Student: The target is a RelE/ParE family toxin from a Haliscomenobacteraceae type II toxin-antitoxin system: MPTRHILITPAAQAGLTQARDYLNERRDGLGDEFINDFLDVVNPLLSFPDLYPPVRGKIRRGIVNRFRYIFTYIVQDDAIVIARVIHGRTNTEYY

The starting binder is a nanobody, numbered sequentially along its chain: QVQLQESGGGLVQAGGSLRLSCAASGQTSSIGLMGWFRQAPGKEREFVALILLRSGSTYYADSVQGRFTISRDNAETTVYLQMNSLKPEDTAVYYCAALRRGGIAYLDNYDYWGQGTQVTVSS

Predicted starting complex, target first:
Amino acid sequence: MPTRHILITPAAQAGLTQARDYLNERRDGLGDEFINDFLDVVNPLLSFPDLYPPVRGKIRRGIVNRFRYIFTYIVQDDAIVIARVIHGRTNTEYY
Amino acid sequence: QVQLQESGGGLVQAGGSLRLSCAASGQTSSIGLMGWFRQAPGKEREFVALILLRSGSTYYADSVQGRFTISRDNAETTVYLQMNSLKPEDTAVYYCAALRRGGIAYLDNYDYWGQGTQVTVSS
Repeated sequence: MPTRHILITPAAQAGLTQARDYLNERRDGLGDEFINDFLDVVNPLLSFPDLYPPVRGKIRRGIVNRFRYIFTYIVQDDAIVIARVIHGRTNTEYY
Repeated sequence: QVQLQESGGGLVQAGGSLRLSCAASGQTSSIGLMGWFRQAPGKEREFVALILLRSGSTYYADSVQGRFTISRDNAETTVYLQMNSLKPEDTAVYYCAALRRGGIAYLDNYDYWGQGTQVTVSS
């Protein structure tokens, strides 16, 4: 069976970095906990690419529940592409 | 085991071009994607570009979008980075990296790395 990668686009990486830095300013290590939670939430996509619901066209949305961040992704033949990572309260267009 | 060897670095004037190469050898059938990173003195290593070896899809850092092009040689596991319109801030050691199929391409969490090639852009 061909396996996929999880790719984190530059836009999603910027969102992850912004979230990590913001959370670390609130409490030492909190941003690192967020990154670990995000990786735990996306890792199952390697086995179950359709795990999280679609929101528009090919775009699907998952949630990093503890931190109320959302991410969007697209499933491609050889990759699961994480397109955006944003705080749930700041983008109502992704529901 | 995979080994990566970069070549093509050097000194170039601002506005100029360079082409970097990265040849992979060893168990290359296990590699699913390859990419380029760079590290300037005193800074963290940063993502530049990546290419998925099966589909050929490419992704770029915002700072290089439109100026750099990653490509590959289908006959061998070799990737190239064409760098145009070079700026002094592009000065860094450039590293080739590879990730096995089924990996997560997050930051510099890649399985294999080259030794790096110096790119210096003078004004």

Where do they meet?

Tutor: The binder's CDR3 pairs backbone to backbone with a target strand at I6 and reaches helix residues Q13, L16 and I35. CDR2 sits by target L7 and D78. All structures and binding outcomes here are predictions, with no measurements behind them.

Student: Binder R54 contacts target P2, D77 and D78, hydrogen-bonding to D77's backbone, while binder L107 rests on target Q13. Does R54Q+L107E make a better binder?

Tutor: Yes, by prediction, so this variant becomes the reference that we build on and compare against. Q54 only grazes target T3 and D78, but E107 forms a salt bridge with target R20. That charge pairing may explain the gain, though the swaps came together.

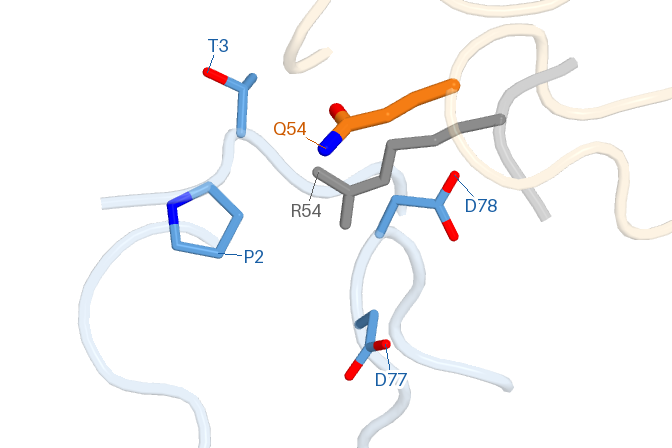
R54Q beside target P2, T3, D77 and D78, with the old side chain gray, the new one orange and target residues blue. In every panel, a dashed line is a polar contact in that particular model; some don't hold up in repeat predictions, and the text doesn't count them.

Student: Binder I104 lies against target I6 and N43. Does I104V sacrifice binding strength?

Tutor: Yes, predicted strength falls. Valine keeps target I6 but loses N43, probably because it is one carbon smaller and fills less space.

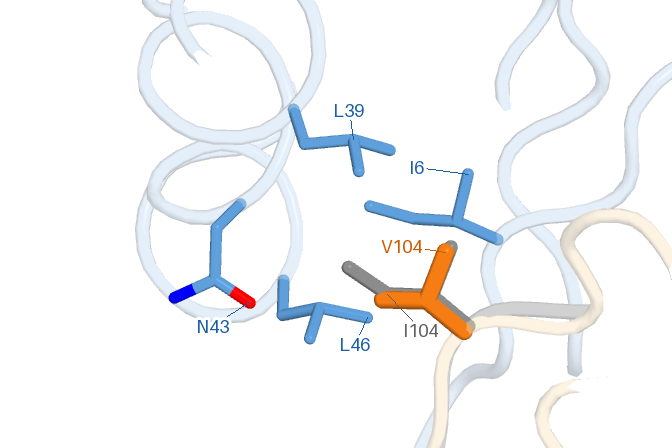
I104V beside target I6, L39, N43 and L46.

Student: In CDR2, Y59 touches target L7 and hydrogen-bonds to Q76. How would you categorise Y59M?

Tutor: As affinity-enhancing in the prediction, and it joins the reference. M59 contacts target L7 and T9, and binder D62 now meets target P10. A flexible, nonpolar side chain may fit this strand well enough to outweigh losing both the Q76 bond and binder S55's backbone bond to target D78.

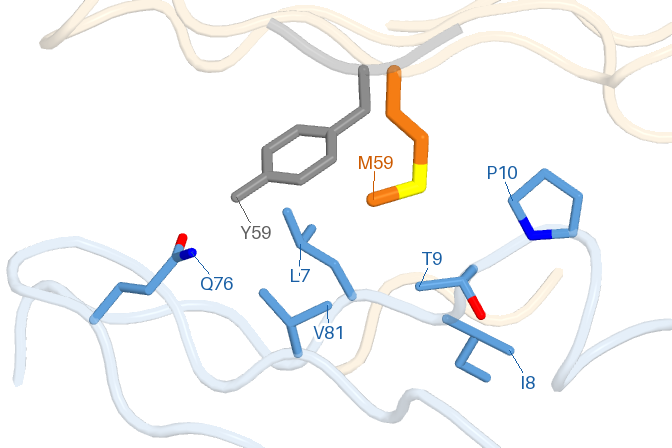
Y59M beside target L7, T9, P10 and Q76.

Student: Binder Q54 just brushes target T3. Tell me plainly whether Q54Y helps or harms.

Tutor: Neither, really, as modelled, so Q54 stays. Tyrosine lies against target P2 and D78, and binder S55 regains its backbone bond, but these contacts seem to bring no net benefit.

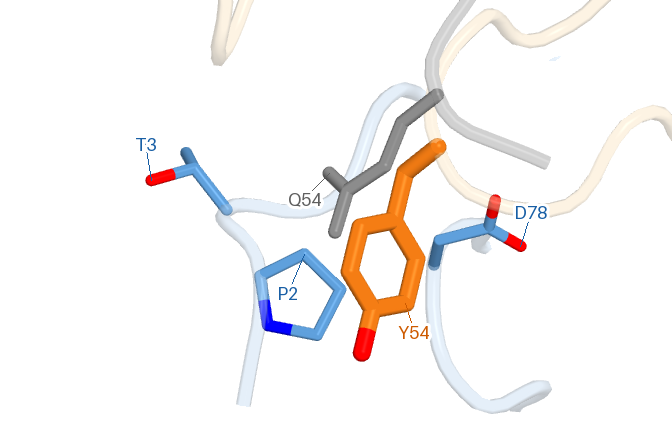
Q54Y beside target P2, T3 and D78.

Student: In CDR3, R101 grazes target H5, and G103 pairs with the backbone of target I6. Does R101T+G103H improve the binder?

Tutor: No, it is predicted to be far worse. T101 contacts target T3, and H103 makes a backbone bond to target H5 instead of I6. Binder R100 loses its bond to H5. Disturbed strand pairing may outweigh the bonds gained elsewhere, but neither swap is isolated.

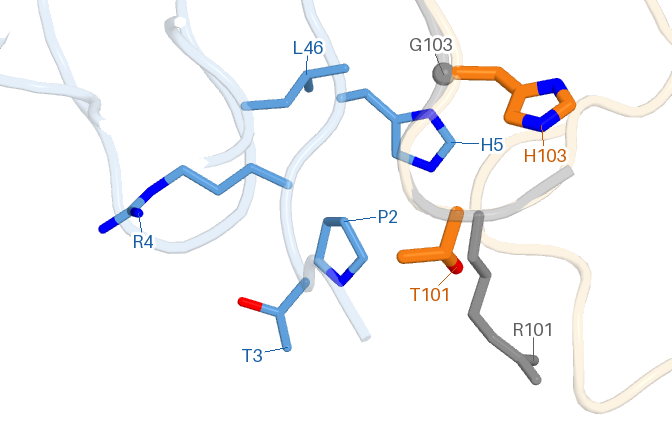
R101T+G103H beside target T3, R4, H5 and L46.

Student: Binder Y106 nestles among target I8, L16, I35 and L39. Does Y106F cost binding strength?

Tutor: No, predicted strength improves, and this becomes the reference. F106 keeps target I8, I35 and L39, while binder E107 gains a hydrogen bond to target Q13. This greasy patch probably prefers a ring without a hydroxyl, which is costly to bury unpaired.

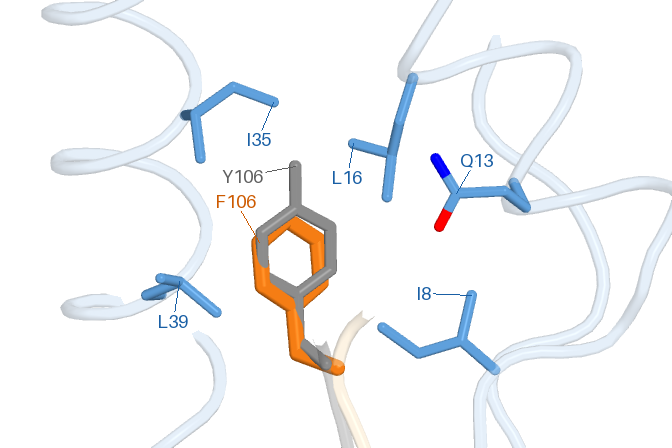
Y106F beside target I8, Q13, L16, I35 and L39.

Student: Binder A105 shares a backbone hydrogen bond with target I6. Is A105L affinity-enhancing, reducing or neutral?

Tutor: Strongly affinity-reducing, by prediction. No reliable bound arrangement emerges, so there are no new contacts to read. Leucine may be too bulky where the backbones approach.

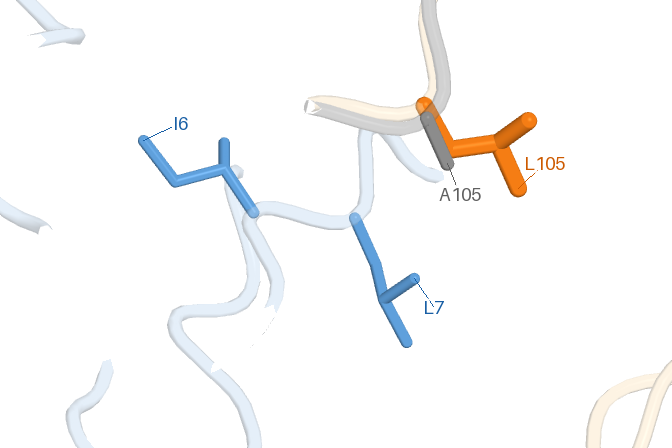
A105L beside target I6 and L7.

Student: G32 in CDR1 skims target H5, and G102 in CDR3 skims target R4, H5 and L46. Does G32T+G102A help or harm?

Tutor: It harms predicted binding greatly. T32 hydrogen-bonds to target H5, A102 adds a light touch on target T3, and binder E44 pairs with target R20, while binder E107 loses its Q13 bond. These contacts don't explain so large a drop.

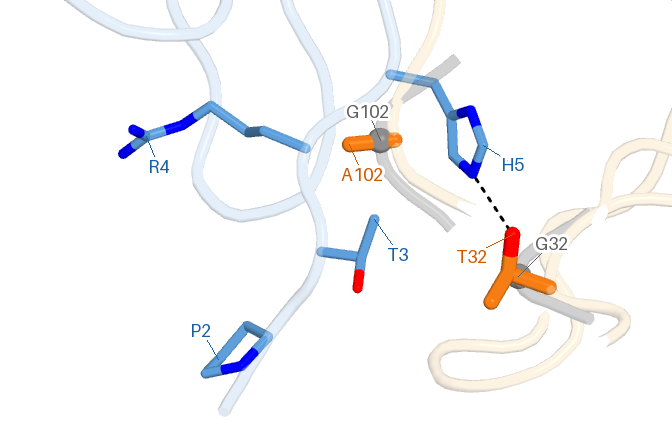
G32T+G102A beside target P2, T3, R4 and H5.

Student: Take binder G102 again, with its light contacts, and A105, bonded to target I6. Does G102D+A105P give a better binder?

Tutor: No, a worse one in the prediction. D102 only grazes target L46. P105 touches target L7 and makes a backbone bond to Q13, but loses the I6 bond, plausibly because proline has no amide hydrogen. Binder L33 and L99 also leave target H5. Either swap could be responsible.

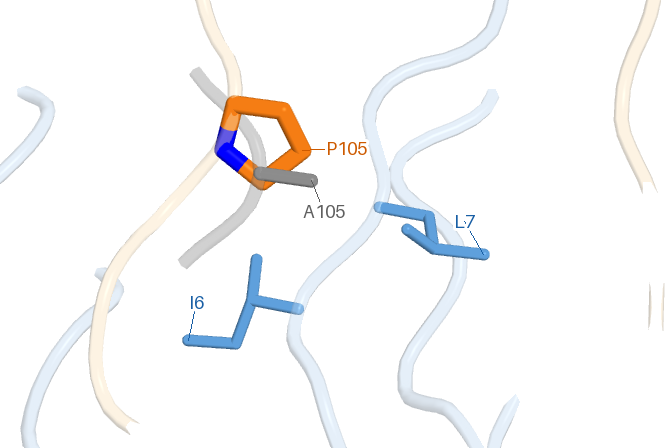
A105P beside target I6 and L7.

Student: Next to the lightly touching G102, binder G103 bonds through its backbone to target H5 and I6. Does G102E+G103E sacrifice strength?

Tutor: Yes, a great deal of predicted strength. E102 contacts target T3 and pairs with R4's backbone. E103 keeps the I6 bond but loses H5, and binder E107 loses target Q13. Two neighbouring charges in place of flexible glycines may strain the loop.

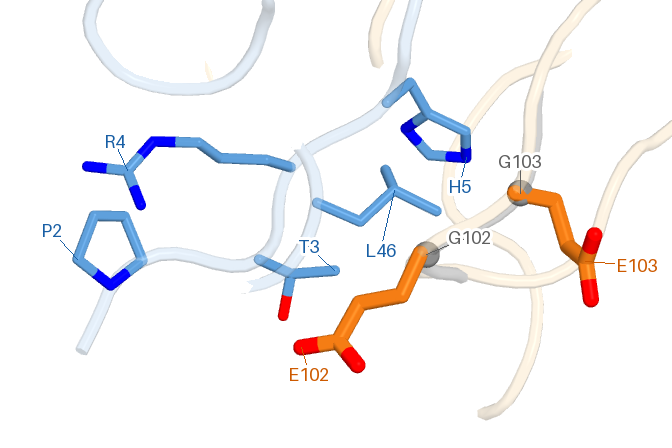
G102E+G103E beside target T3, R4, H5 and L46.

Student: Binder R101 brushes target H5, and G103 has those two backbone bonds. Which category fits R101K+G103N?

Tutor: Affinity-neutral, as computed, so the reference stands. K101 skims target P2, T3 and H5, and N103 keeps both bonds. Asparagine can adopt backbone shapes typical of glycine, which may be why it is tolerated.

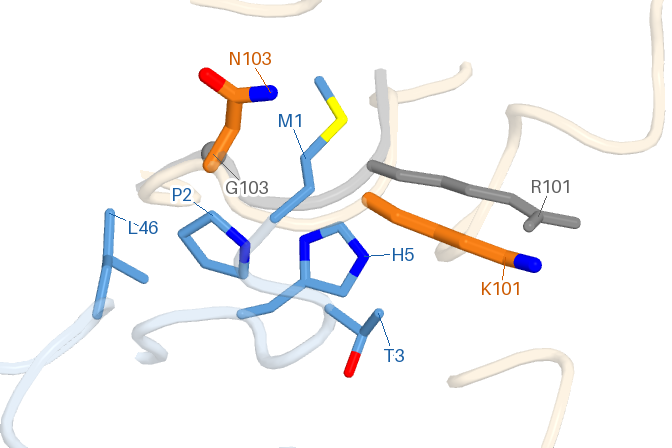
R101K+G103N beside target P2, T3, H5 and L46.

Student: Binder Q54 now has no consistent target contact. Plainly, does Q54R help or harm?

Tutor: Neither is predicted, and Q54 stays. The restored arginine touches target D78, and binder S55 recovers its backbone bond there. This indifference suggests that L107E drove the earlier joint gain.

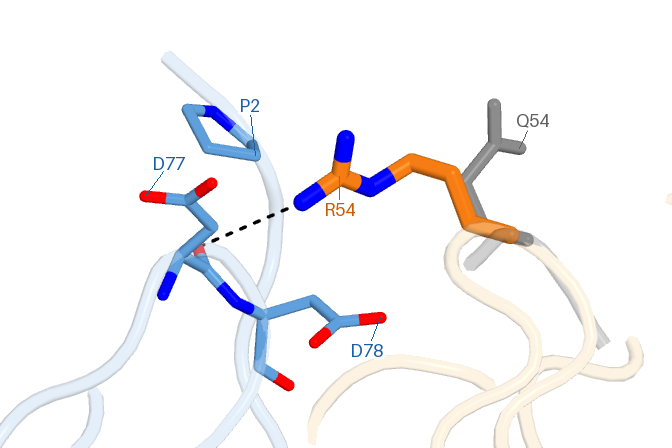
Q54R beside target P2, D77 and D78.

Student: Binder G103 and A105 both pair with the backbone of target I6. Does G103A+A105P make the binder better?

Tutor: No, far worse by prediction, with no dependable placement on the target. Restricting both backbone positions may prevent strand pairing, though their effects can't be separated.

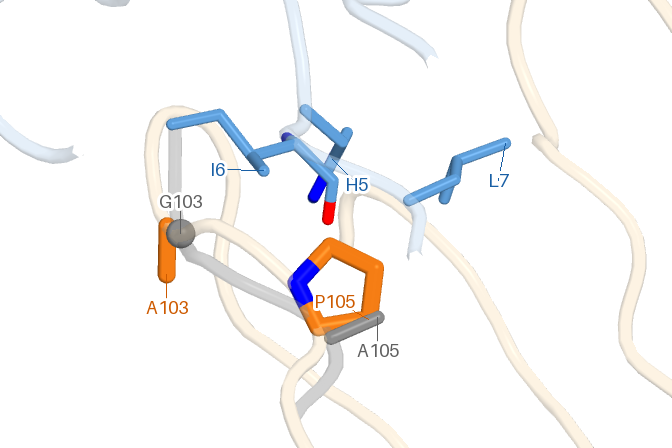
G103A+A105P laid onto the reference's pose, beside target H5, I6 and L7.

Student: Binder R101 grazes target H5, and I104 contacts target I6 and N43. Does R101M+I104W give up strength?

Tutor: Yes, modelled strength drops sharply. M101 meets target T3, and W104 adds target L39 and V42. However, binder M59, D62 and F106 lose target L7, P10 and I35, respectively. The large ring may lever the binder out of position, though M101 could contribute.

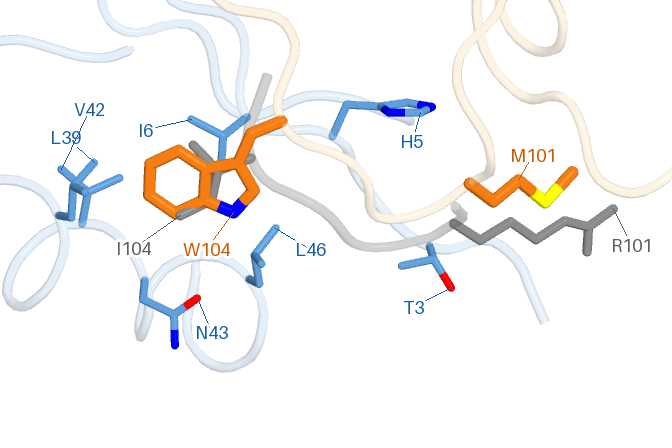
R101M+I104W beside target T3, I6, L39, V42 and N43.

Student: Starting from those same I104 contacts, how would you classify I104T?

Tutor: Affinity-reducing, in the prediction. Threonine still touches target I6 and hydrogen-bonds to N43, but that bond apparently cannot repay the lost nonpolar bulk.

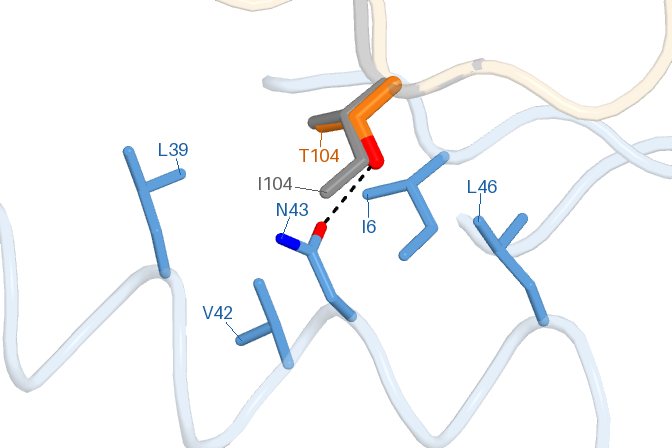
I104T beside target I6, L39, V42 and N43.

Student: Binder G102 lightly touches target R4, H5 and L46. Does G102A alone help or harm?

Tutor: It harms predicted binding severely, enough to account for the G32T+G102A result. Alanine keeps those contacts and brushes target T3, while binder S57 and I104 gain target D78 and L39, respectively. The contacts don't explain the loss; perhaps the loop needs glycine's backbone freedom.

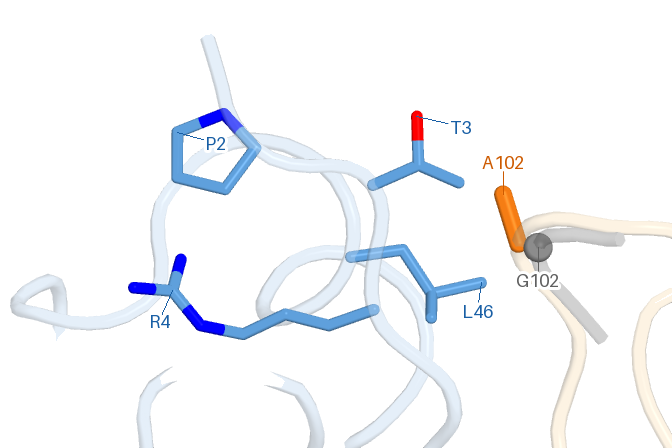
G102A beside target P2, T3, R4 and L46.

Student: Which design is best overall?

Tutor: The one carrying R54Q+Y59M+Y106F+L107E, predicted to be far better than the start, with a confidently modelled interface: QVQLQESGGGLVQAGGSLRLSCAASGQTSSIGLMGWFRQAPGKEREFVALILLQSGSTMYADSVQGRFTISRDNAETTVYLQMNSLKPEDTAVYYCAALRRGGIAFEDNYDYWGQGTQVTVSS

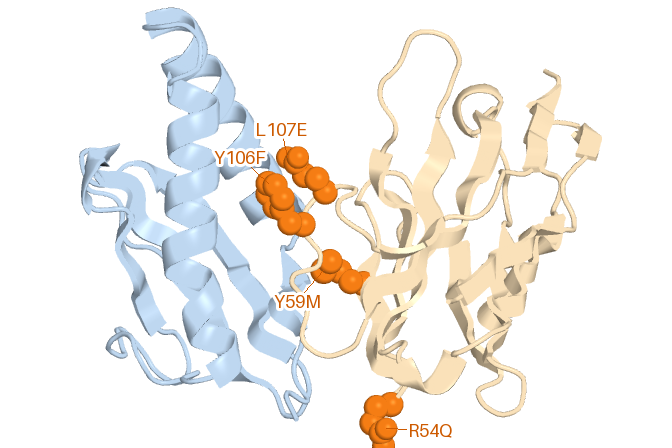
The final complex, with the target pale blue, the binder pale orange and the changed side chains as orange spheres.

Student: What does this target want from a binder?

Tutor: The predictions favor a CDR3 whose backbone pairs with target I6 through binder G103 and a small A105. Around that, they favor isoleucine at 104, phenylalanine at 106 against target I8, I35 and L39, and probably glutamate at 107 facing target Q13 and R20. Methionine suits 59, joining binder L50 and L52 on target L7, while binder L33 and L99 cover target H5 and binder S55 bonds to target D78. Position 54 is permissive.

They also favor keeping glycine at 102, and avoiding smaller or polar residues at 104 and leucine at 105. On the less certain evidence of paired swaps, they disfavor tryptophan at 104, proline at 105 and changes at 103 that disturb its backbone bonds.